Designing a minibinder for a PEP-CTERM sorting domain-containing protein

The binder covers a methionine-rich surface, made mostly of loops, on a PEP-CTERM sorting domain-containing protein from Planctomycetota. All structures and binding outcomes here come from computation, and none has been measured.

Target sequence: MTRINNTVLIASIAALSGNALAALPTAHTWPMEHIMVSMDDTYTLHAHANTSAANPIEMLHFAGETYEGNASALNDMYYTDQYGWILDGIVDPGAGNSIWIELVSQTDGLETYEGGMRMMIGEQTFNPIFGTDSSAANWQWSGMMTHNWYAAAQLGDYEATYSIYVGDSAGNAVDGYSAGEVTLNFRAVPTPAPMALLGLGSLVATRRKRG

Starting binder, 94 residues: MKTKMDKNLEALDEAIDEISKEAKTEEEKDFVKEAKYVVLEILEYFVKKDAGLELKEFLKITKDFLRESLEEGNTDPKDFAEDFFGAIMEELAQ

In silico complex, binder last:
């Protein structure tokens, strides 16, 4: 009786993985960390996150995962989508306007890619934003909870400072509003051994489920 | 003036507060707080999409899933998000 050996099983999984060419990042840290955007009664925007240089959001690398299309920008990177932009209360930017977010400064080597709703990664563009790959420094926010992808190639601490402002459809600041500012903190850390095994095990476990 | 979304958020806060009173441990309380933002993300997404989401049914599913998680001792917000999102997708397919 011929048994399926590990080499045949691994090759079969690799062949089936080739048929799922739009592999997407799926392993990221929880819980969500929200960047709360509000507007006060003087039309000044405010933004706040509950992190700091001493308590940053971690970026992780998931060995054995290879992403395709625009998401391939995350290949071999330490990354997170744990930060989510969210409205705190009523914010009305006015007809024809929206909230824009502009990178003011960041630690060299931090990259940012456009995300969305964490449960709907397949609808996300992964377009470079905030100066990544020569993209514009400003970004038009939809006003919906949005989890962008933050990434770096090297271990260490990163931060990024943003201006939050009301802009017209071209991203020009609209008179009558005042911008807010927020700094986000990140730390690219070595991936814990159980998480690294989970990345490889996720590919194998997906092929084991038949029923 | 209260918008439709402002009224939805008030109703969500009331539903979450009801479940928060049923949480017994700090872990369970932290879970309910974290799950609130998962629920908010999904509510905003489907309201913006004008997907025909009935708030009454949405809040019922929210409370049912939060109670189930507490009863099972499953305080993993990722597990909640996946299960809850699946249930909302099934509800919308009807």
């Amino acid at each position: 009786m011929t048994r399926i050996n590990n080499t045949v099983l691994i090759a079969s999984i690799a062949a089936l993985s080739g048929n799922a060419l739009a592999a997407l990042p799926t392993a990221h840290t929880w819980p969500m960390e929200h960047i709360m955007v509000s507007m006060d009664d003087t039309y000044t925007l405010h933004a706040h996150a509950n992190t700091s240089a001493a308590n940053p959001i971690e970026m992780l690398h998931f060995a054995g995962e290879t992403y395709e299309g625009n998401a391939s920008a995350l290949n071999d990177m330490y990354y997170t989508d744990q930060y989510g932009w969210i409205l705190d209360g009523i914010v009305d930017p006015g007809a024809g306007n929206s909230i824009w977010i502009e990178l003011v400064s960041q630690t060299d080597g931090l990259e940012t890619y456009e995300g969305g709703m964490r449960m709907m990664i397949g609808e996300q563009t992964f377009n470079p934003i905030f100066g990544t790959d020569s993209s514009a420094a400003n970004w038009q926010w939809s006003g919906m909870m949005t989890h962008n992808w933050y990434a770096a190639a090297q271990l260490g601490d990163y931060e990024a400072t943003y201006s939050i402002y009301v802009g017209d459809s071209a991203g020009n600041a609209v008179d009558g509003y005042s911008a807010g500012e927020v700094t986000l903190n990140f730390r690219a850390v070595p991936t814990p051994a159980p998480m690294a095994l989970l990345g490889l095990g996720s590919l194998v476990a997906t092929r084991r489920k038949r029923g | 003036m209260k918008t439709k979304m402002d009224k939805n958020l008030e109703a969500l806060d009331e539903a979450i507060d009801e479940i928060s009173k049923e949480a017994k441990t700090e872990e369970e309380k932290d879970f309910v707080k974290e799950a609130k933002y998962v629920v908010l993300e999904i509510l905003e997404y489907f309201v913006k999409k004008d997907a025909g989401l009935e708030l009454k049914e949405f809040l019922k599913i929210t409370k049912d899933f939060l109670r189930e998680s507490l009863e099972e001792g499953n305080t993993d917000p990722k597990d909640f998000a996946e299960d809850f999102f699946g249930a909302i997708m099934e509800e919308l397919a009807q």

At the start, the binder's helix 2 supplies most of the contacts, including those to target Trp30, Ile86, Met117 and Met145. Helix 4 meets target Trp30, Met117, Met119 and Met120. Each variant makes replacements in the working design, meaning the best binder so far, and is compared with it.

1. What happens with valine in place of Glu34 and phenylalanine in place of Ala81? Result: The pair is predicted to weaken binding greatly and is dropped. Glu34 in helix 2 normally rests on target Pro31, and Ala81 in helix 4 on target Trp30. The variant cannot be placed reliably on the target. A large ring may crowd the space around Trp30, but either replacement could be responsible.

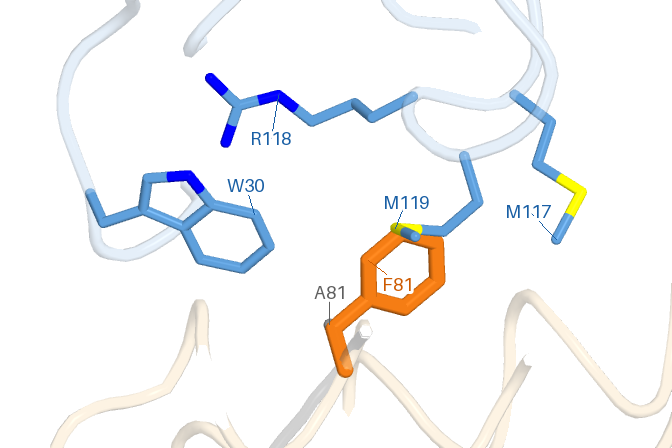
Phenylalanine in place of Ala81, with the variant laid onto the earlier pose near target Trp30 and Met119 (old side chain gray, new orange, target residues blue). Throughout, dashed lines are the polar contacts of just the one model drawn; only those that persist from model to model count as bonds in the text.

2. How does leucine in place of Val38 fare? Result: Predicted binding weakens, so valine stays. This helix 2 valine lies against target Trp30, whereas the leucine variant has no dependable binding arrangement. Both side chains are hydrophobic, which suggests that leucine's extra length or different shape is the difficulty.

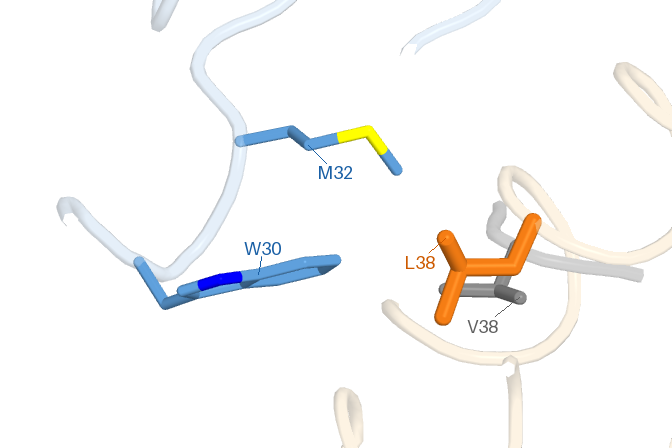
Leucine in place of Val38, with target Trp30 and Met32.

3. What does leucine in place of Pro77 do? Result: It is predicted to strengthen binding and enters the working design. In helix 4, proline touches only target Trp30. Leucine reaches both Trp30 and Pro31 as the binder shifts, probably burying more of this nonpolar patch.

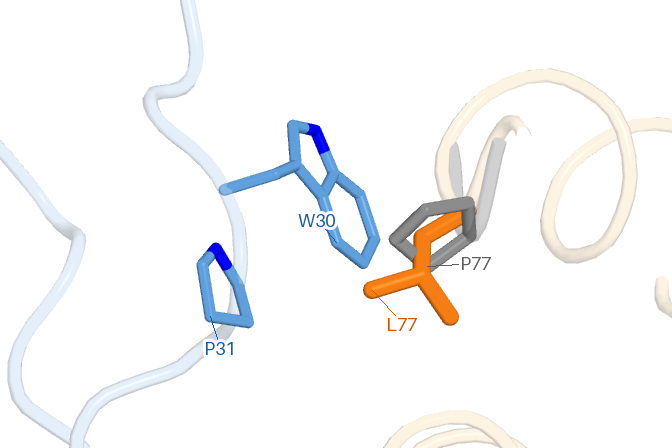
Leucine in place of Pro77, with the old binder laid onto the new pose beside target Trp30 and Pro31.

4. What follows from alanine in place of Phe65 and glutamate in place of Asp83? Result: Predicted binding is about the same, and neither is kept. The binder moves, but neither position 65 in helix 3 nor position 83 in helix 4 holds a consistent target contact before or after.

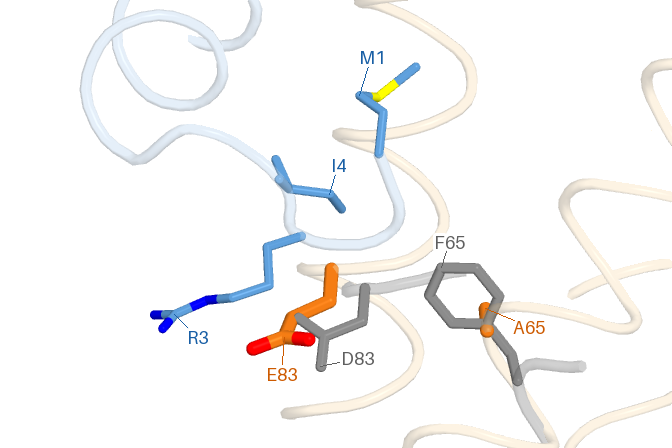
Glutamate in place of Asp83 and alanine in place of Phe65, with target Met1, Arg3 and Ile4.

5. What about aspartate in place of Glu41? Result: This replacement is predicted to weaken binding, and glutamate stays. From helix 2, Glu41 lies against target Met117 and Met145 and hydrogen-bonds to the backbone of target Arg118. Aspartate retains only Met145, and the binder's Val38 slides from target Trp30 to Met32. Since the charge is unchanged, the shorter reach is the likely cause.

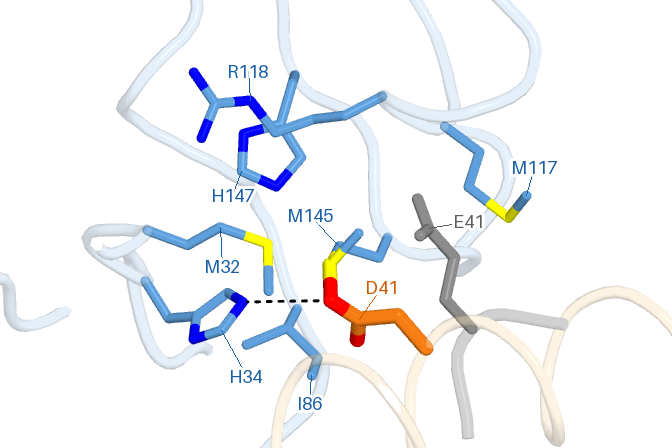
Aspartate in place of Glu41, with target Met117, Arg118 and Met145.

6. What happens with proline in place of Val38 and isoleucine in place of Phe65? Result: Binding is predicted to change little, so the working design stands. In a shifted pose, Pro38 meets target Met32 instead of Trp30, and the binder's Leu77 also loses Trp30. Position 65 still has no regular partner on the target. Gains and losses may cancel.

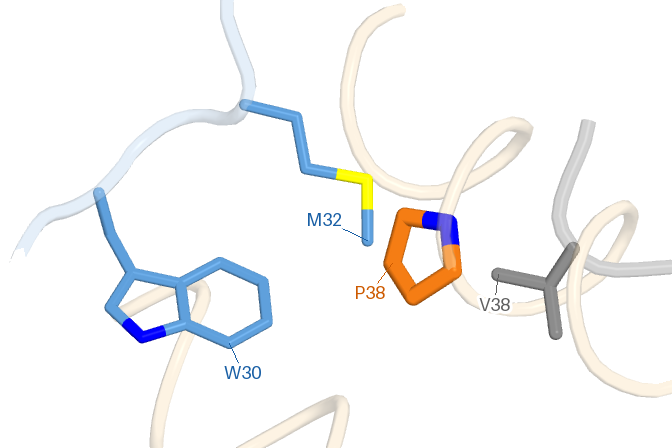
Proline in place of Val38, with target Trp30 and Met32.

7. How does histidine in place of Ala81 fare? Result: Weaker binding is predicted, and alanine stays. Histidine keeps alanine's contact with target Trp30 and adds target Met119, but the binder shifts and its Val38 leaves Trp30. The larger, more polar ring may disturb the neighboring packing by more than its new contact is worth.

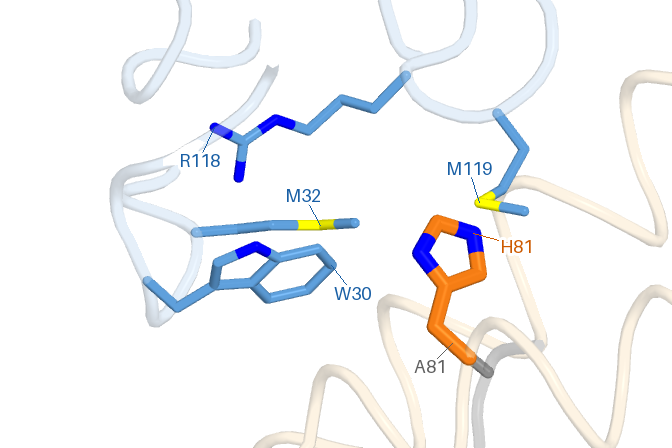
Histidine in place of Ala81, with target Trp30 and Met119.

8. What does asparagine in place of Thr25 do? Result: It leaves predicted binding essentially level and is not adopted. Neither side chain at this binder loop position engages the target steadily. The pose changes and the binder's Asp6 leaves target Ile90, suggesting that this contact matters little.

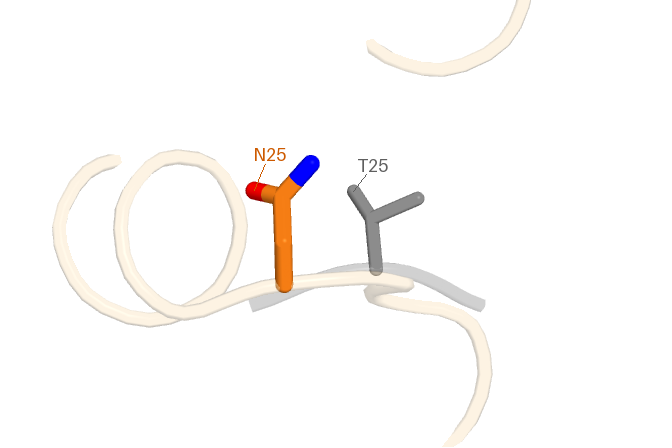
Asparagine in place of Thr25, with no target residue near enough to draw.

9. What about tryptophan in place of Glu41? Result: It is predicted to weaken binding sharply and is set aside. Glutamate fits against target Met117 and Met145 while bonding to the Arg118 backbone, but tryptophan yields no trustworthy pose. Its ring cannot accept a hydrogen bond as a carboxylate does, and may also be too bulky.

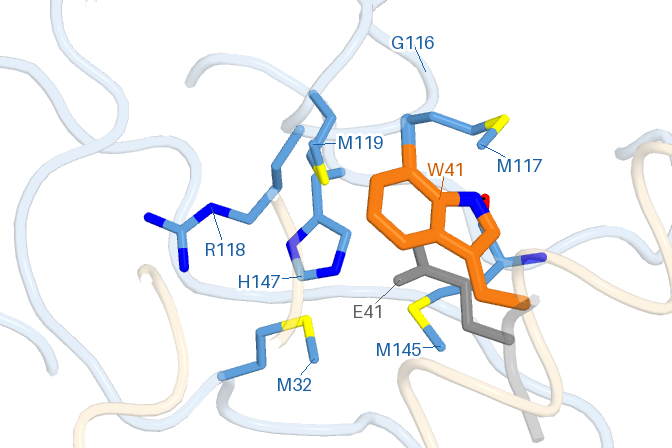
Tryptophan in place of Glu41, with target Met117, Arg118 and Met145.

10. What follows from asparagine in place of both Glu41 and Ser69? Result: Together they are predicted to weaken binding, and neither is kept. The binder shifts, and Asn41 still touches target Met117 and Met145 but lacks the bond to the Arg118 backbone. Position 69 in helix 3 has no lasting target contact in either form. The missing bond is a plausible cause, as with aspartate, though the two replacements are not separated.

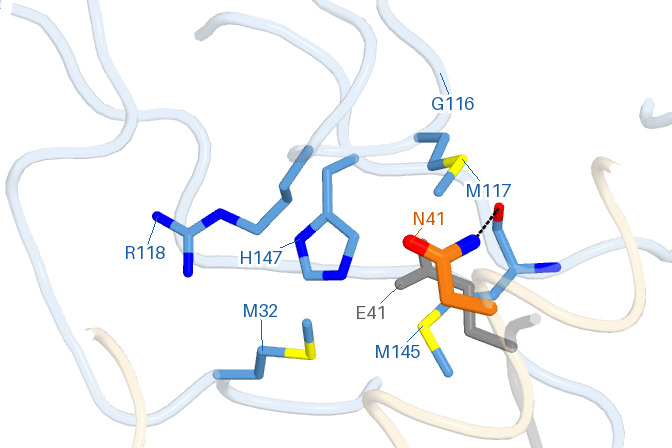
Asparagine in place of Glu41, with target Met117, Arg118 and Met145.

11. What happens with threonine in place of Tyr45 and tryptophan in place of Leu77? Result: Predicted binding is far weaker, and both are dropped. Tyr45 in helix 2 normally lies on target Met117 and Met120 and hydrogen-bonds to target Glu123, while Leu77 covers target Trp30 and Pro31. The variant's placement is too uncertain to interpret. Threonine may be too short, tryptophan too large, or both.

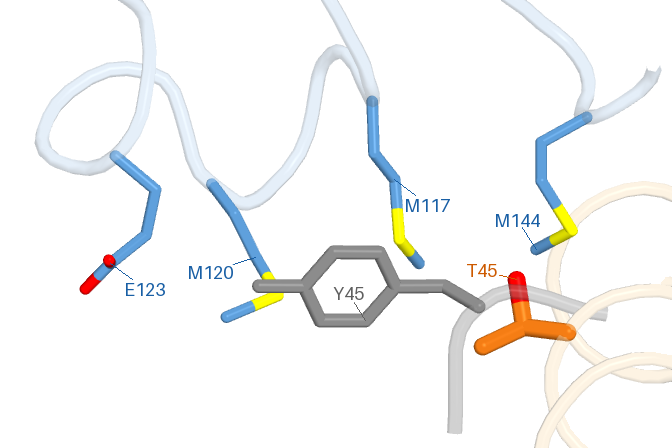
Threonine in place of Tyr45, with target Met117, Met120 and Glu123.

12. How does leucine in place of Phe85 fare? Result: No clear change in binding is predicted, so phenylalanine stays. At this helix 4 position, leucine keeps target Met119 and Met120 but loses Met117, as does the binder's Ile42. Meanwhile, binder Glu41 gains a hydrogen bond to the Met119 backbone and binder Phe46 reaches Met120. These new contacts may compensate, helped by the flexibility of methionine.

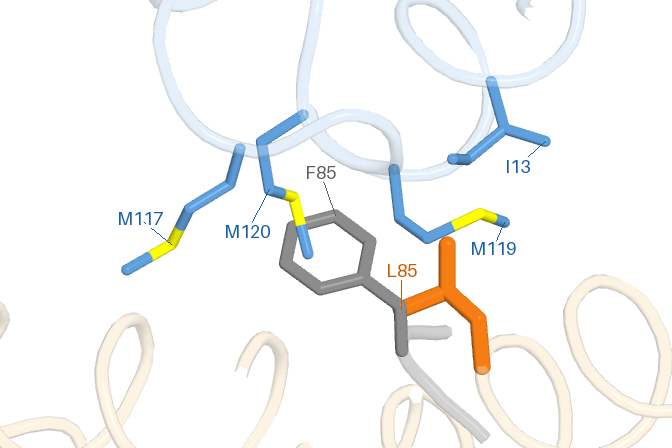
Leucine in place of Phe85, with target Met117, Met119 and Met120.

13. What does proline in place of Val38 do alone? Result: It is predicted to strengthen binding and joins the working design. Proline keeps valine's contact with target Trp30 and adds target Met32. Although proline often disrupts helices, its compact ring seems to suit this spot. The comparison with variant 6 suggests that isoleucine at binder position 65 offsets this benefit indirectly.

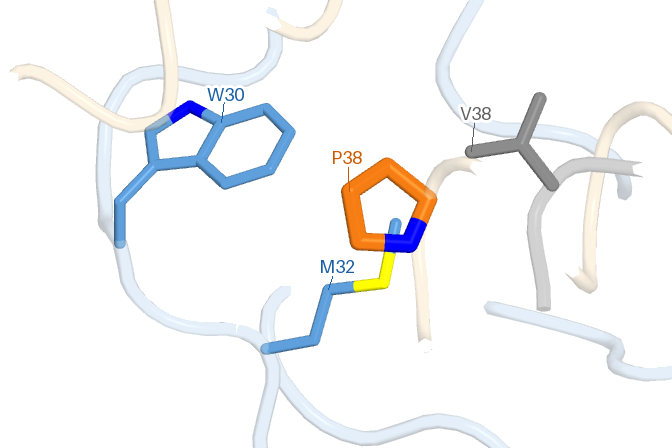
Proline in place of Val38, beside target Trp30 and Met32.

14. What follows from lysine in place of Leu9 and glutamate in place of Asp30? Result: Stronger binding is predicted, and both are carried forward. In helix 1, Leu9 has no regular target contact and Lys9 only grazes target Leu87. Binder position 30 in helix 2 has no steady partner before or after. These contacts do not explain the gain, and neither replacement can be credited alone.

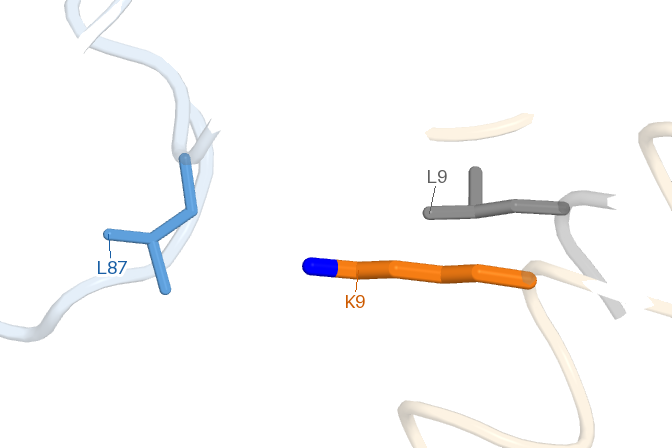
Lysine in place of Leu9, with target Leu87.

15. What about phenylalanine in place of Lys78 and asparagine in place of Asp83? Result: This helix 4 pair is predicted to weaken binding and is not kept. Position 78 touches target Trp30 either way. In the working design, Asp83 now forms a salt bridge with target Arg208, a partner that neutral asparagine loses. The bridge from binder Lys49 to target Glu123 also disappears. Lost charge pairing may explain the decline, but neither replacement is tested alone.

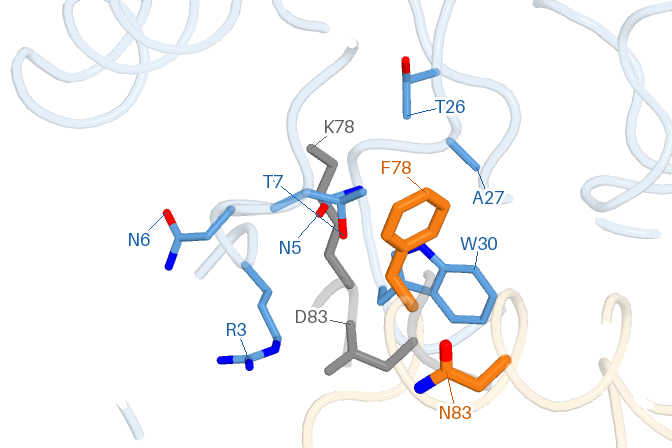
Phenylalanine in place of Lys78 and asparagine in place of Asp83, with target residues including Ala27 and Trp30.

The best design combines leucine in place of Pro77, proline in place of Val38, lysine in place of Leu9 and glutamate in place of Asp30. It is predicted to bind far more strongly than the start, and its interface is modelled with confidence.

Final sequence: MKTKMDKNKEALDEAIDEISKEAKTEEEKEFVKEAKYPVLEILEYFVKKDAGLELKEFLKITKDFLRESLEEGNTDLKDFAEDFFGAIMEELAQ

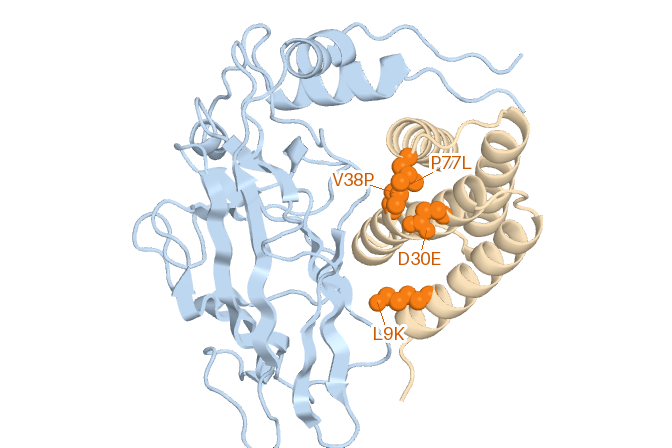
The whole final complex, with the target pale blue, the binder pale orange and the side chains that differ from the start as orange spheres.

The predictions favor a binder whose helices 2 and 4 carry the interface. Around target Trp30, Pro31 and Met32, they prefer carefully sized nonpolar side chains: proline at binder position 38, leucine at 77 and a small alanine at 81. Against the target's methionines, they favor glutamate at 41, long enough to bond to the Arg118 backbone, and accept either phenylalanine or leucine at 85.

The best model also keeps binder Tyr45 and Lys49 against target Glu123, and binder Asp79 and Asp83 against target Arg208. Binder Tyr37, Leu40, Glu44 and Lys48 cover the patch around target Ile86, Met144 and Met145. None of these is tested by a single replacement.

The predictions argue against leucine at binder position 38, histidine at 81, and shorter or much bulkier side chains at 41. On the less certain evidence of paired replacements, they also discourage phenylalanine at 78 or 81, tryptophan at 77, valine at 34, and losing the tyrosine at 45 or the negative charge at 83.